The binder covers a patch of a CENP-V/GFA domain-containing protein from Aspergillaceae, where exposed aromatic side chains on the strands and a neighbouring loop lie beside polar and basic residues. It is a 69-residue minibinder that meets this surface with its first and third helices and its N-terminal loop. None of the designs has been made or assayed; all structures and binding outcomes are computed.

Target sequence: MPYTGRCNCTSISITLPAQPERSVACHCLNCKKAGGGSFSINYFINQDDMTIEDPSQAMKIYHDPNTSSGNKIQRHFCSSCGSPLFTLSPKVPGKAYLKAALFDSVSKPESVFFGDKQEEWVSISTA

Starting binder: GPLPGYVPLSEEEFIGVADLAIAEAASREGTLEEYKRAILRYFEERKLEFPISEKQLEQMARIAERRRQ

The two are predicted to dock like this:
Amino acid sequence: MPYTGRCNCTSISITLPAQPERSVACHCLNCKKAGGGSFSINYFINQDDMTIEDPSQAMKIYHDPNTSSGNKIQRHFCSSCGSPLFTLSPKVPGKAYLKAALFDSVSKPESVFFGDKQEEWVSISTA
Amino acid sequence: GPLPGYVPLSEEEFIGVADLAIAEAASREGTLEEYKRAILRYFEERKLEFPISEKQLEQMARIAERRRQ
Repeated sequence: MPYTGRCNCTSISITLPAQPERSVACHCLNCKKAGGGSFSINYFINQDDMTIEDPSQAMKIYHDPNTSSGNKIQRHFCSSCGSPLFTLSPKVPGKAYLKAALFDSVSKPESVFFGDKQEEWVSISTA
Repeated sequence: GPLPGYVPLSEEEFIGVADLAIAEAASREGTLEEYKRAILRYFEERKLEFPISEKQLEQMARIAERRRQ
């Protein structure tokens, strides 16, 4: 059953063949800043599984050099509404960090990384 | 600074590589300790540098174990 997410203005949609069984939560500072939340939830999926519809060509890429590794990562976002969409890294070729918040129903995280940076008032149930 | 020939990872890059390492470890049956070794080997073979804590390593190995089931 296809699984479709959209940016806030709905100009960009991303469809997967099925809802992933699990997601990944992360409390690192870069993840918090990139999404504007107190933690991130990503689907870690094959780029080839994404069908992207962007008839207005609103998707843009921020080539983020500000990583502790010095490696650049590519943050894809909607230029019309600012919604983060997915991130690519050259160290994880063929994969994407797809923002689960684009989807109405979000899978439980299988894992929570960097919980030592978790805000004290946040708790996350895992699958 | 990074070790000669090794590539450092940011925390955000680490979680993506960790998912790949877990999948590789889970590709075959093993004990928890064998999963830990397979995960560490994944990073070493690719000369990827990240200070993986013992807690993180155990977490990843237990995920590999769970994916087998």

Each variant is built from and compared with the reference, the best design so far. Edits carry forward only when a variant becomes the reference.

## Variant 1

Changing E to R at position 12, F to L at 14 and I to K at 15 probably impairs binding severely. No reliable complex emerges. In the reference, binder E12 pairs with target R75, while binder F14 and I15 lie against target F113 and F114. Charge repulsion and a buried lysine are plausible causes.

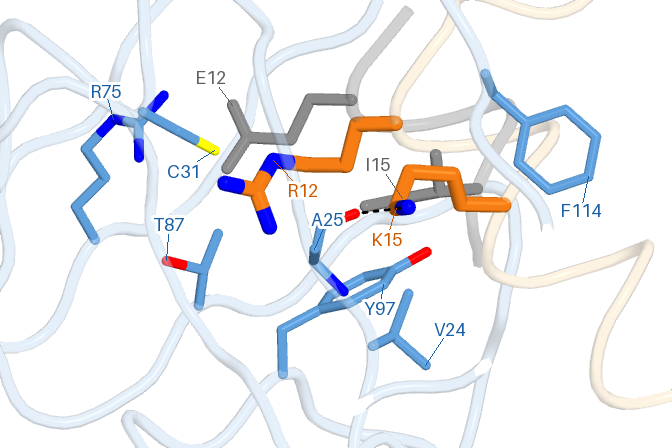
Binder edits E to R at 12 and I to K at 15 near target R75, Y97 and F114, with old side chains gray, new ones orange and target residues blue. The close-ups each come from a single predicted structure, whose polar contacts are dashed; only those that persist from model to model count as bonds in the text.

## Variant 2

Following F to Q at position 14, I to Y at 15 and D to I at 19, the target is predicted to be bound about as well as before. Binder Y15 hydrogen-bonds to target N42, and binder I19 adds nonpolar contact with target V24 and F113. These gains may offset losses, including binder position 14's contact with target F113.

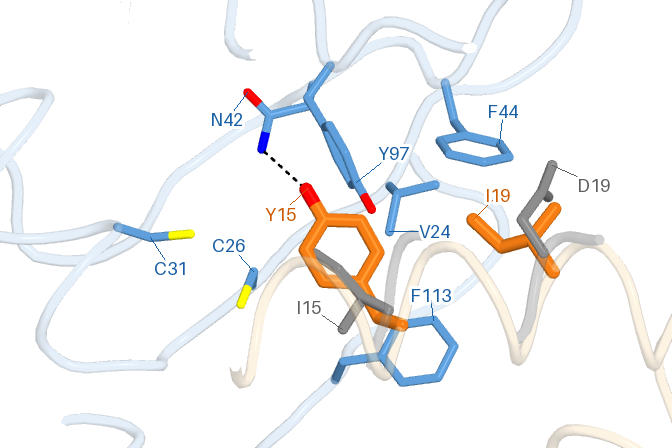
I to Y at 15 and D to I at 19, with target V24, N42, F44 and F113.

## Variant 3

Changing E to P at position 11 and G to A at 16 leaves the predicted hold much looser. The binder cannot be placed with confidence. Proline removes binder E11's salt bridge to target K117, and alanine may crowd the spot where binder G16's backbone bonds to target Y97.

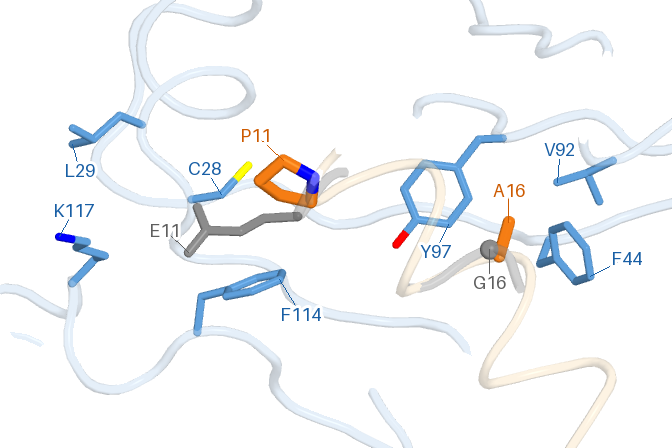
E to P at 11 and G to A at 16, with target Y97, F114 and K117.

## Variant 4

For V to K at position 7, P to N at 8 and I to P at 15, the computed outcome is positive for binding. Binder N8 keeps the backbone bond to target N71 and reaches target K91, which binder position 7 leaves. Binder P15 retains target C26, F113 and F114 but gives up Y97. Its compact ring may suit the start of the helix, although no edit is isolated. This becomes the reference.

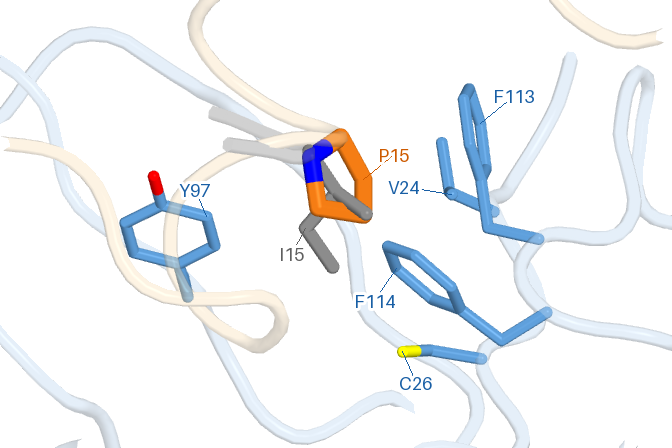
I to P at 15, with target C26, Y97, F113 and F114.

## Variant 5

With E to P at position 11, L to F at 20 and Q to E at 56, predicted binding gets much worse. The placement is uncertain, so new contacts are unknown. Binder L20 and Q56 previously met target F44 and F113, respectively. As in variant 3, proline removes the acid facing target K117, a possible shared cause.

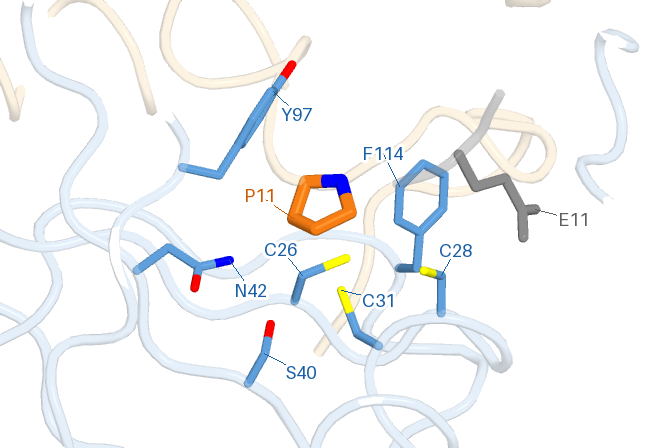
E to P at 11, with the variant laid onto the earlier pose near target C28 and F114.

## Variant 6

The variant with E to D at position 49 and Q to D at 56 gains predicted affinity. Binder position 49 stays clear of the target, and binder D56 touches target F113 as glutamine did. The shorter side chain may help the third helix settle, since binder M60 regains target F113, though binder P15 loses target F114. Both edits enter the reference.

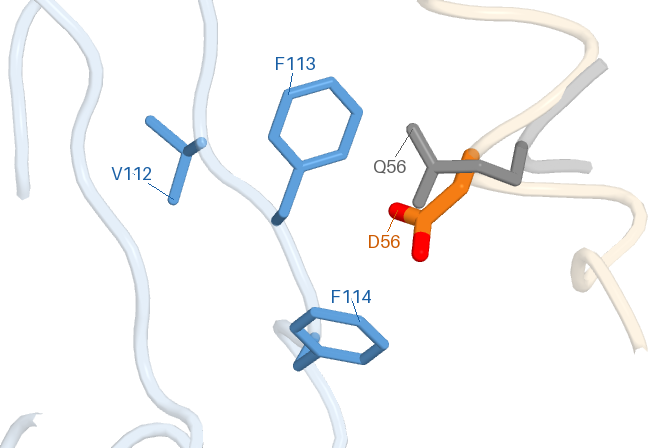
Q to D at 56, with target V112, F113 and F114.

## Variant 7

Changing A to E at position 38, R to A at 41 and I to V at 52 probably makes no difference to binding. These binder positions, in the second helix and the following loop, have no lasting target contact before or after.

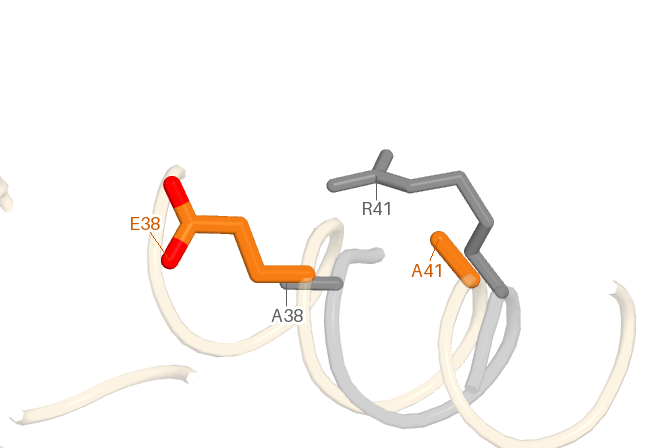
A to E at 38 and R to A at 41, with no target residue close enough to draw.

## Variant 8

Following L to S at position 9, E to W at 11, E to T at 13 and I to Q at 63, the target is expected to be bound far less well. No dependable arrangement is found. The edits remove the binder glutamates serving target K117 and target S69, N71 and S89. They also put polar groups against target K91 and S111, where nonpolar ones rested.

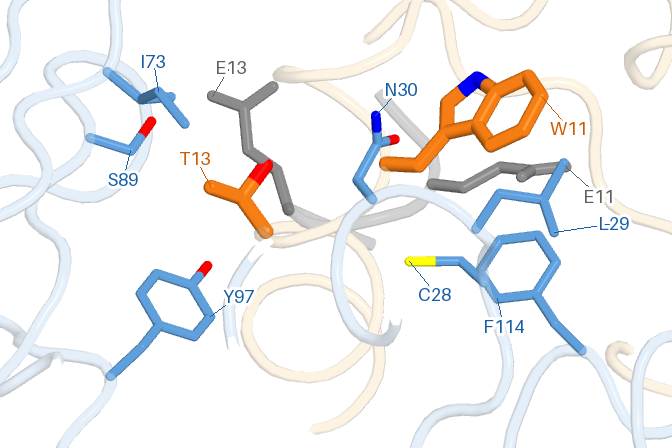
E to T at 13 and E to W at 11, with target C28, S89, Y97 and F114.

## Variant 9

Changing K to H at position 7 and E to H at 13 leaves the modelled hold much looser. Binder position 7 only grazes the target either way. Binder H13 bonds to target T87 but loses glutamate's hydrogen bonds to target S69, N71 and S89. The ring apparently cannot replace a carboxylate that accepts several bonds at once.

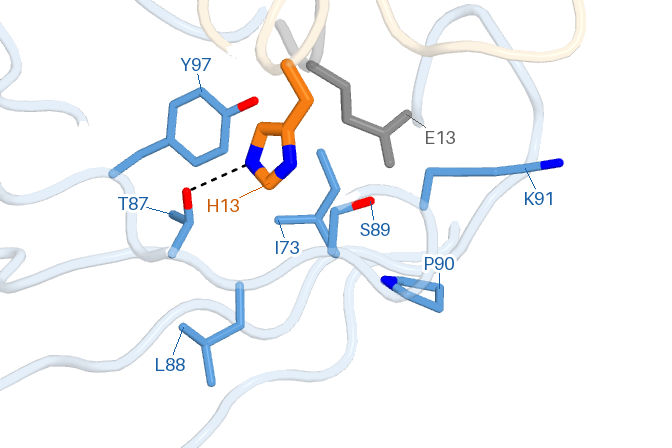
E to H at 13, with target I73, T87, S89 and Y97.

## Variant 10

For E to S at position 11 and E to M at 13, the computed outcome is strongly negative for binding. Binder S11 still touches target C28 and F114 but forms no salt bridge. Binder M13 fills the space by target I73 and Y97 without side-chain hydrogen bonds. Shape alone seems insufficient.

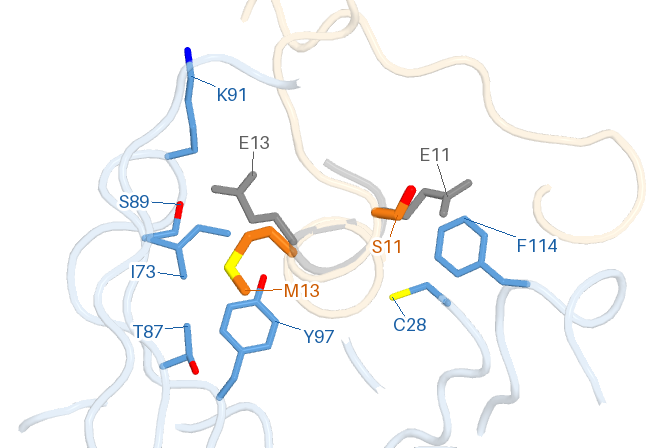
E to M at 13 and E to S at 11, with target C28, I73, S89 and F114.

## Variant 11

With G to N at position 5, E to R at 44, K to M at 47 and P to E at 51, predicted binding gets better. Binder N5 and K7 gain backbone hydrogen bonds to target K91, while binder N8 trades its bond to target N71 for contact with S69. The other edited positions lie off the interface. A better-seated loop may explain the gain, but no edit is isolated. This becomes the reference.

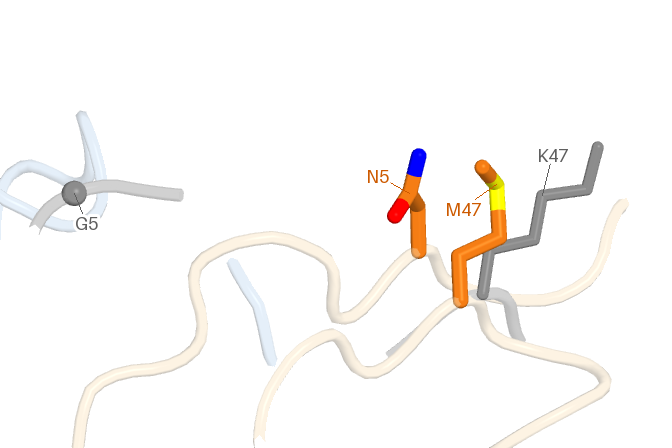
G to N at 5 and K to M at 47, with the old binder laid onto the new pose and no target residue close enough to draw.

## Variant 12

The variant with K to E at position 7, G to A at 16, I to L at 52 and D to E at 56 loses much predicted affinity. Binder E7 keeps its backbone bond, and L52 makes no steady contact. Binder A16 now presses against target F44 and Y97, and binder E56 reaches target F114. The added bulk may crowd a close fit.

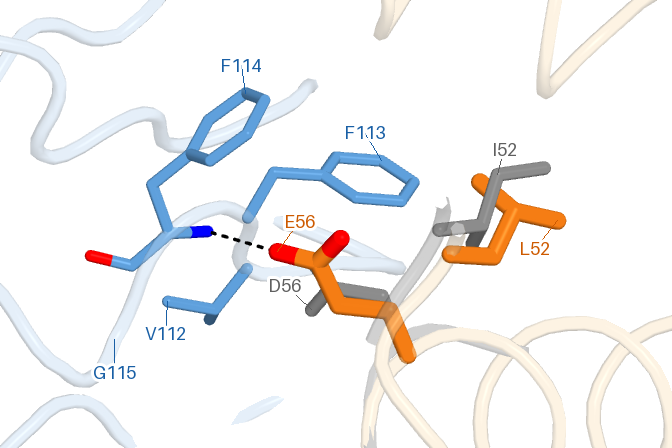
D to E at 56 and I to L at 52, with target F113 and F114.

## Variant 13

Changing L to T at position 9 and K to E at 55 probably impairs binding. Binder L9 rests against target K91, which the shorter threonine only brushes. Binder position 55 remains marginal beside target G115, so lost nonpolar contact is the likelier cause.

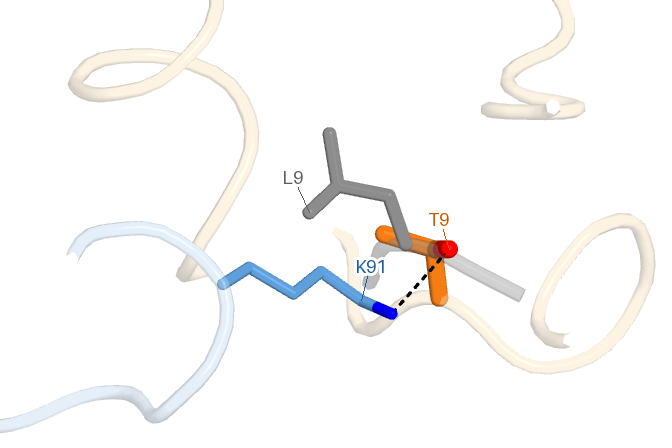
L to T at 9, with target K91.

## Variant 14

Following S to T at position 10, Q to E at 59 and I to Y at 63, the target is predicted to be bound far less well. Binder T10 gains contact with target I73. However, binder E59 cannot donate glutamine's hydrogen bond to the target V112 backbone, and both it and binder Y63 lose target S111. The third helix appears less well anchored.

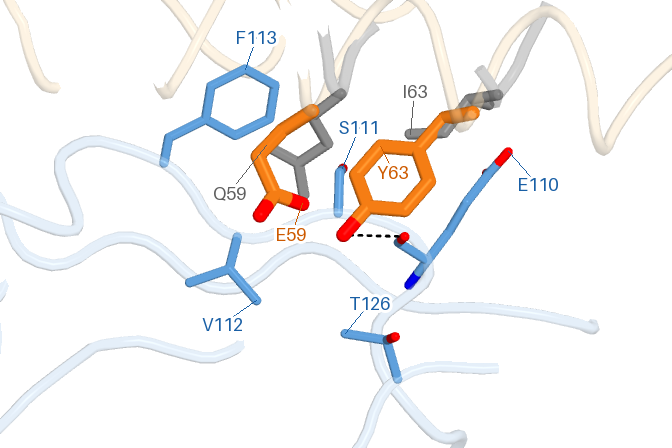
I to Y at 63 and Q to E at 59, with target E110, S111 and V112.

## Variant 15

Changing N to S at position 8, E to D at 13, L to P at 20 and I to L at 63 leaves the predicted hold much looser. The complex is too uncertain to assign contacts. Binder D13 may fall short of target N71 and S89, and proline could distort the binder helix beside target F44.

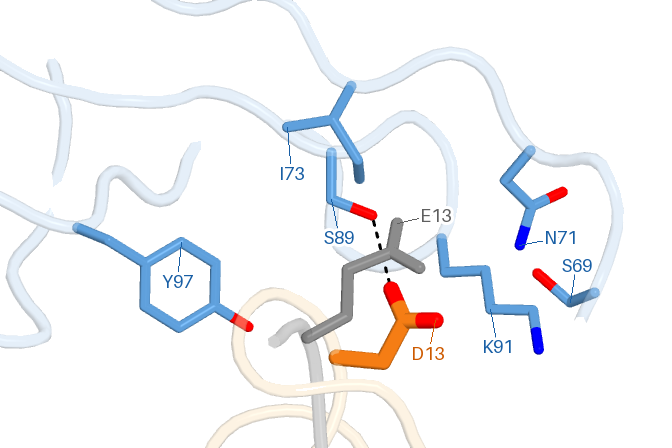
E to D at 13, with target S69, N71 and S89.

## Variant 16

For N to P at position 8, A to E at 38 and D to F at 56, the computed outcome is strongly negative for binding. Binder P8 keeps target S69, E38 stays off the interface, and binder F56 adds target F114. Binder N5 loses its bond to target K91, but the contacts hardly explain so large a drop.

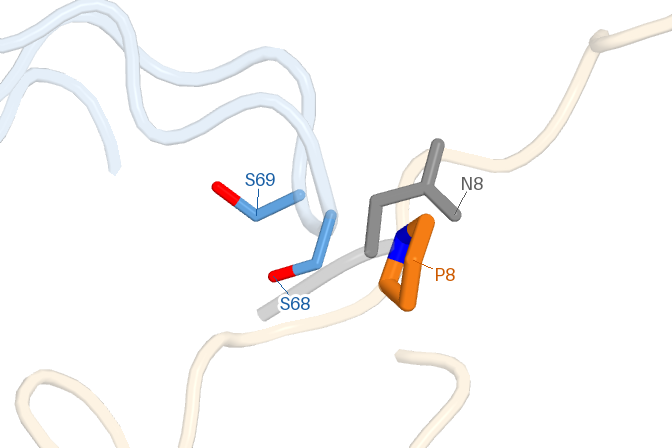
N to P at 8, with target S68 and S69.

## Variant 17

With E to D at position 12, P to A at 15 and R to Q at 67, predicted binding gets worse. Binder D12 keeps the salt bridge to target R75 but loses target N30, and binder A15 loses target V24. Binder Q67 gives up the salt bridge to target E110. Any of these losses could contribute.

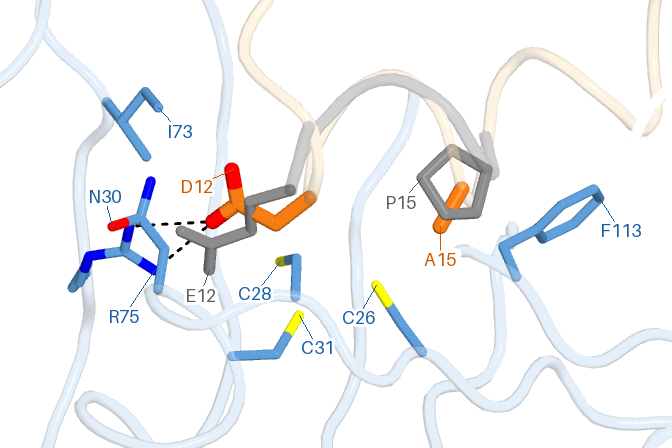
E to D at 12 and P to A at 15, with target C26, N30, R75 and F113.

## Variant 18

The variant with P to E at position 4 and E to F at 12 loses much predicted affinity. Binder F12 adds contact with target I73, T87 and Y97 but cannot pair with target R75. Binder E4 leaves the surface, and binder N5 and K7 lose their bonds to target K91. Extra nonpolar contact apparently fails to compensate.

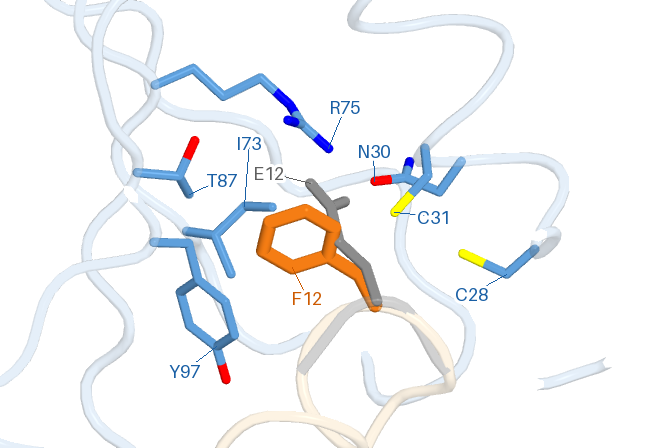
E to F at 12, with target I73, R75, T87 and Y97.

## What the predictions favor

The best design is variant 11, which also carries the edits of variants 4 and 6. It is predicted to bind far better than the start, with a confidently modelled interface.

Final binder: GPLPNYKNLSEEEFPGVADLAIAEAASREGTLEEYKRAILRYFRERMLDFEISEKDLEQMARIAERRRQ

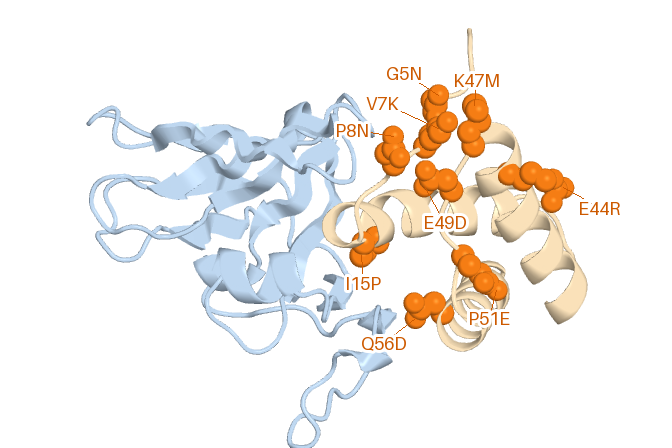
The final complex, with the target pale blue, the binder pale orange and side chains that differ from the start as orange spheres.

The predictions favor glutamates at binder positions 11, 12 and 13, facing target K117, R75 and the N71/S89 pair, respectively. Every variant replacing one fares worse, although always alongside other edits. Next to them, binder F14, P15, A18 and M60 cover target F113 and its nonpolar neighbours, and binder L20 meets target F44. Tyrosine at binder position 15 is tolerated in one combination.

At the edges, the models favor binder L9 and backbone bonds from the N-terminal loop against target K91. On the third helix, they favor a short D56, a hydrogen-bond donor at 59 for target V112, isoleucine at 63 and a basic residue at 67 for target E110.

They argue against positive charge at binder positions 12 and 15, alanine in place of G16, longer side chains at 56, and trading the glutamates' polar bonds for nonpolar bulk.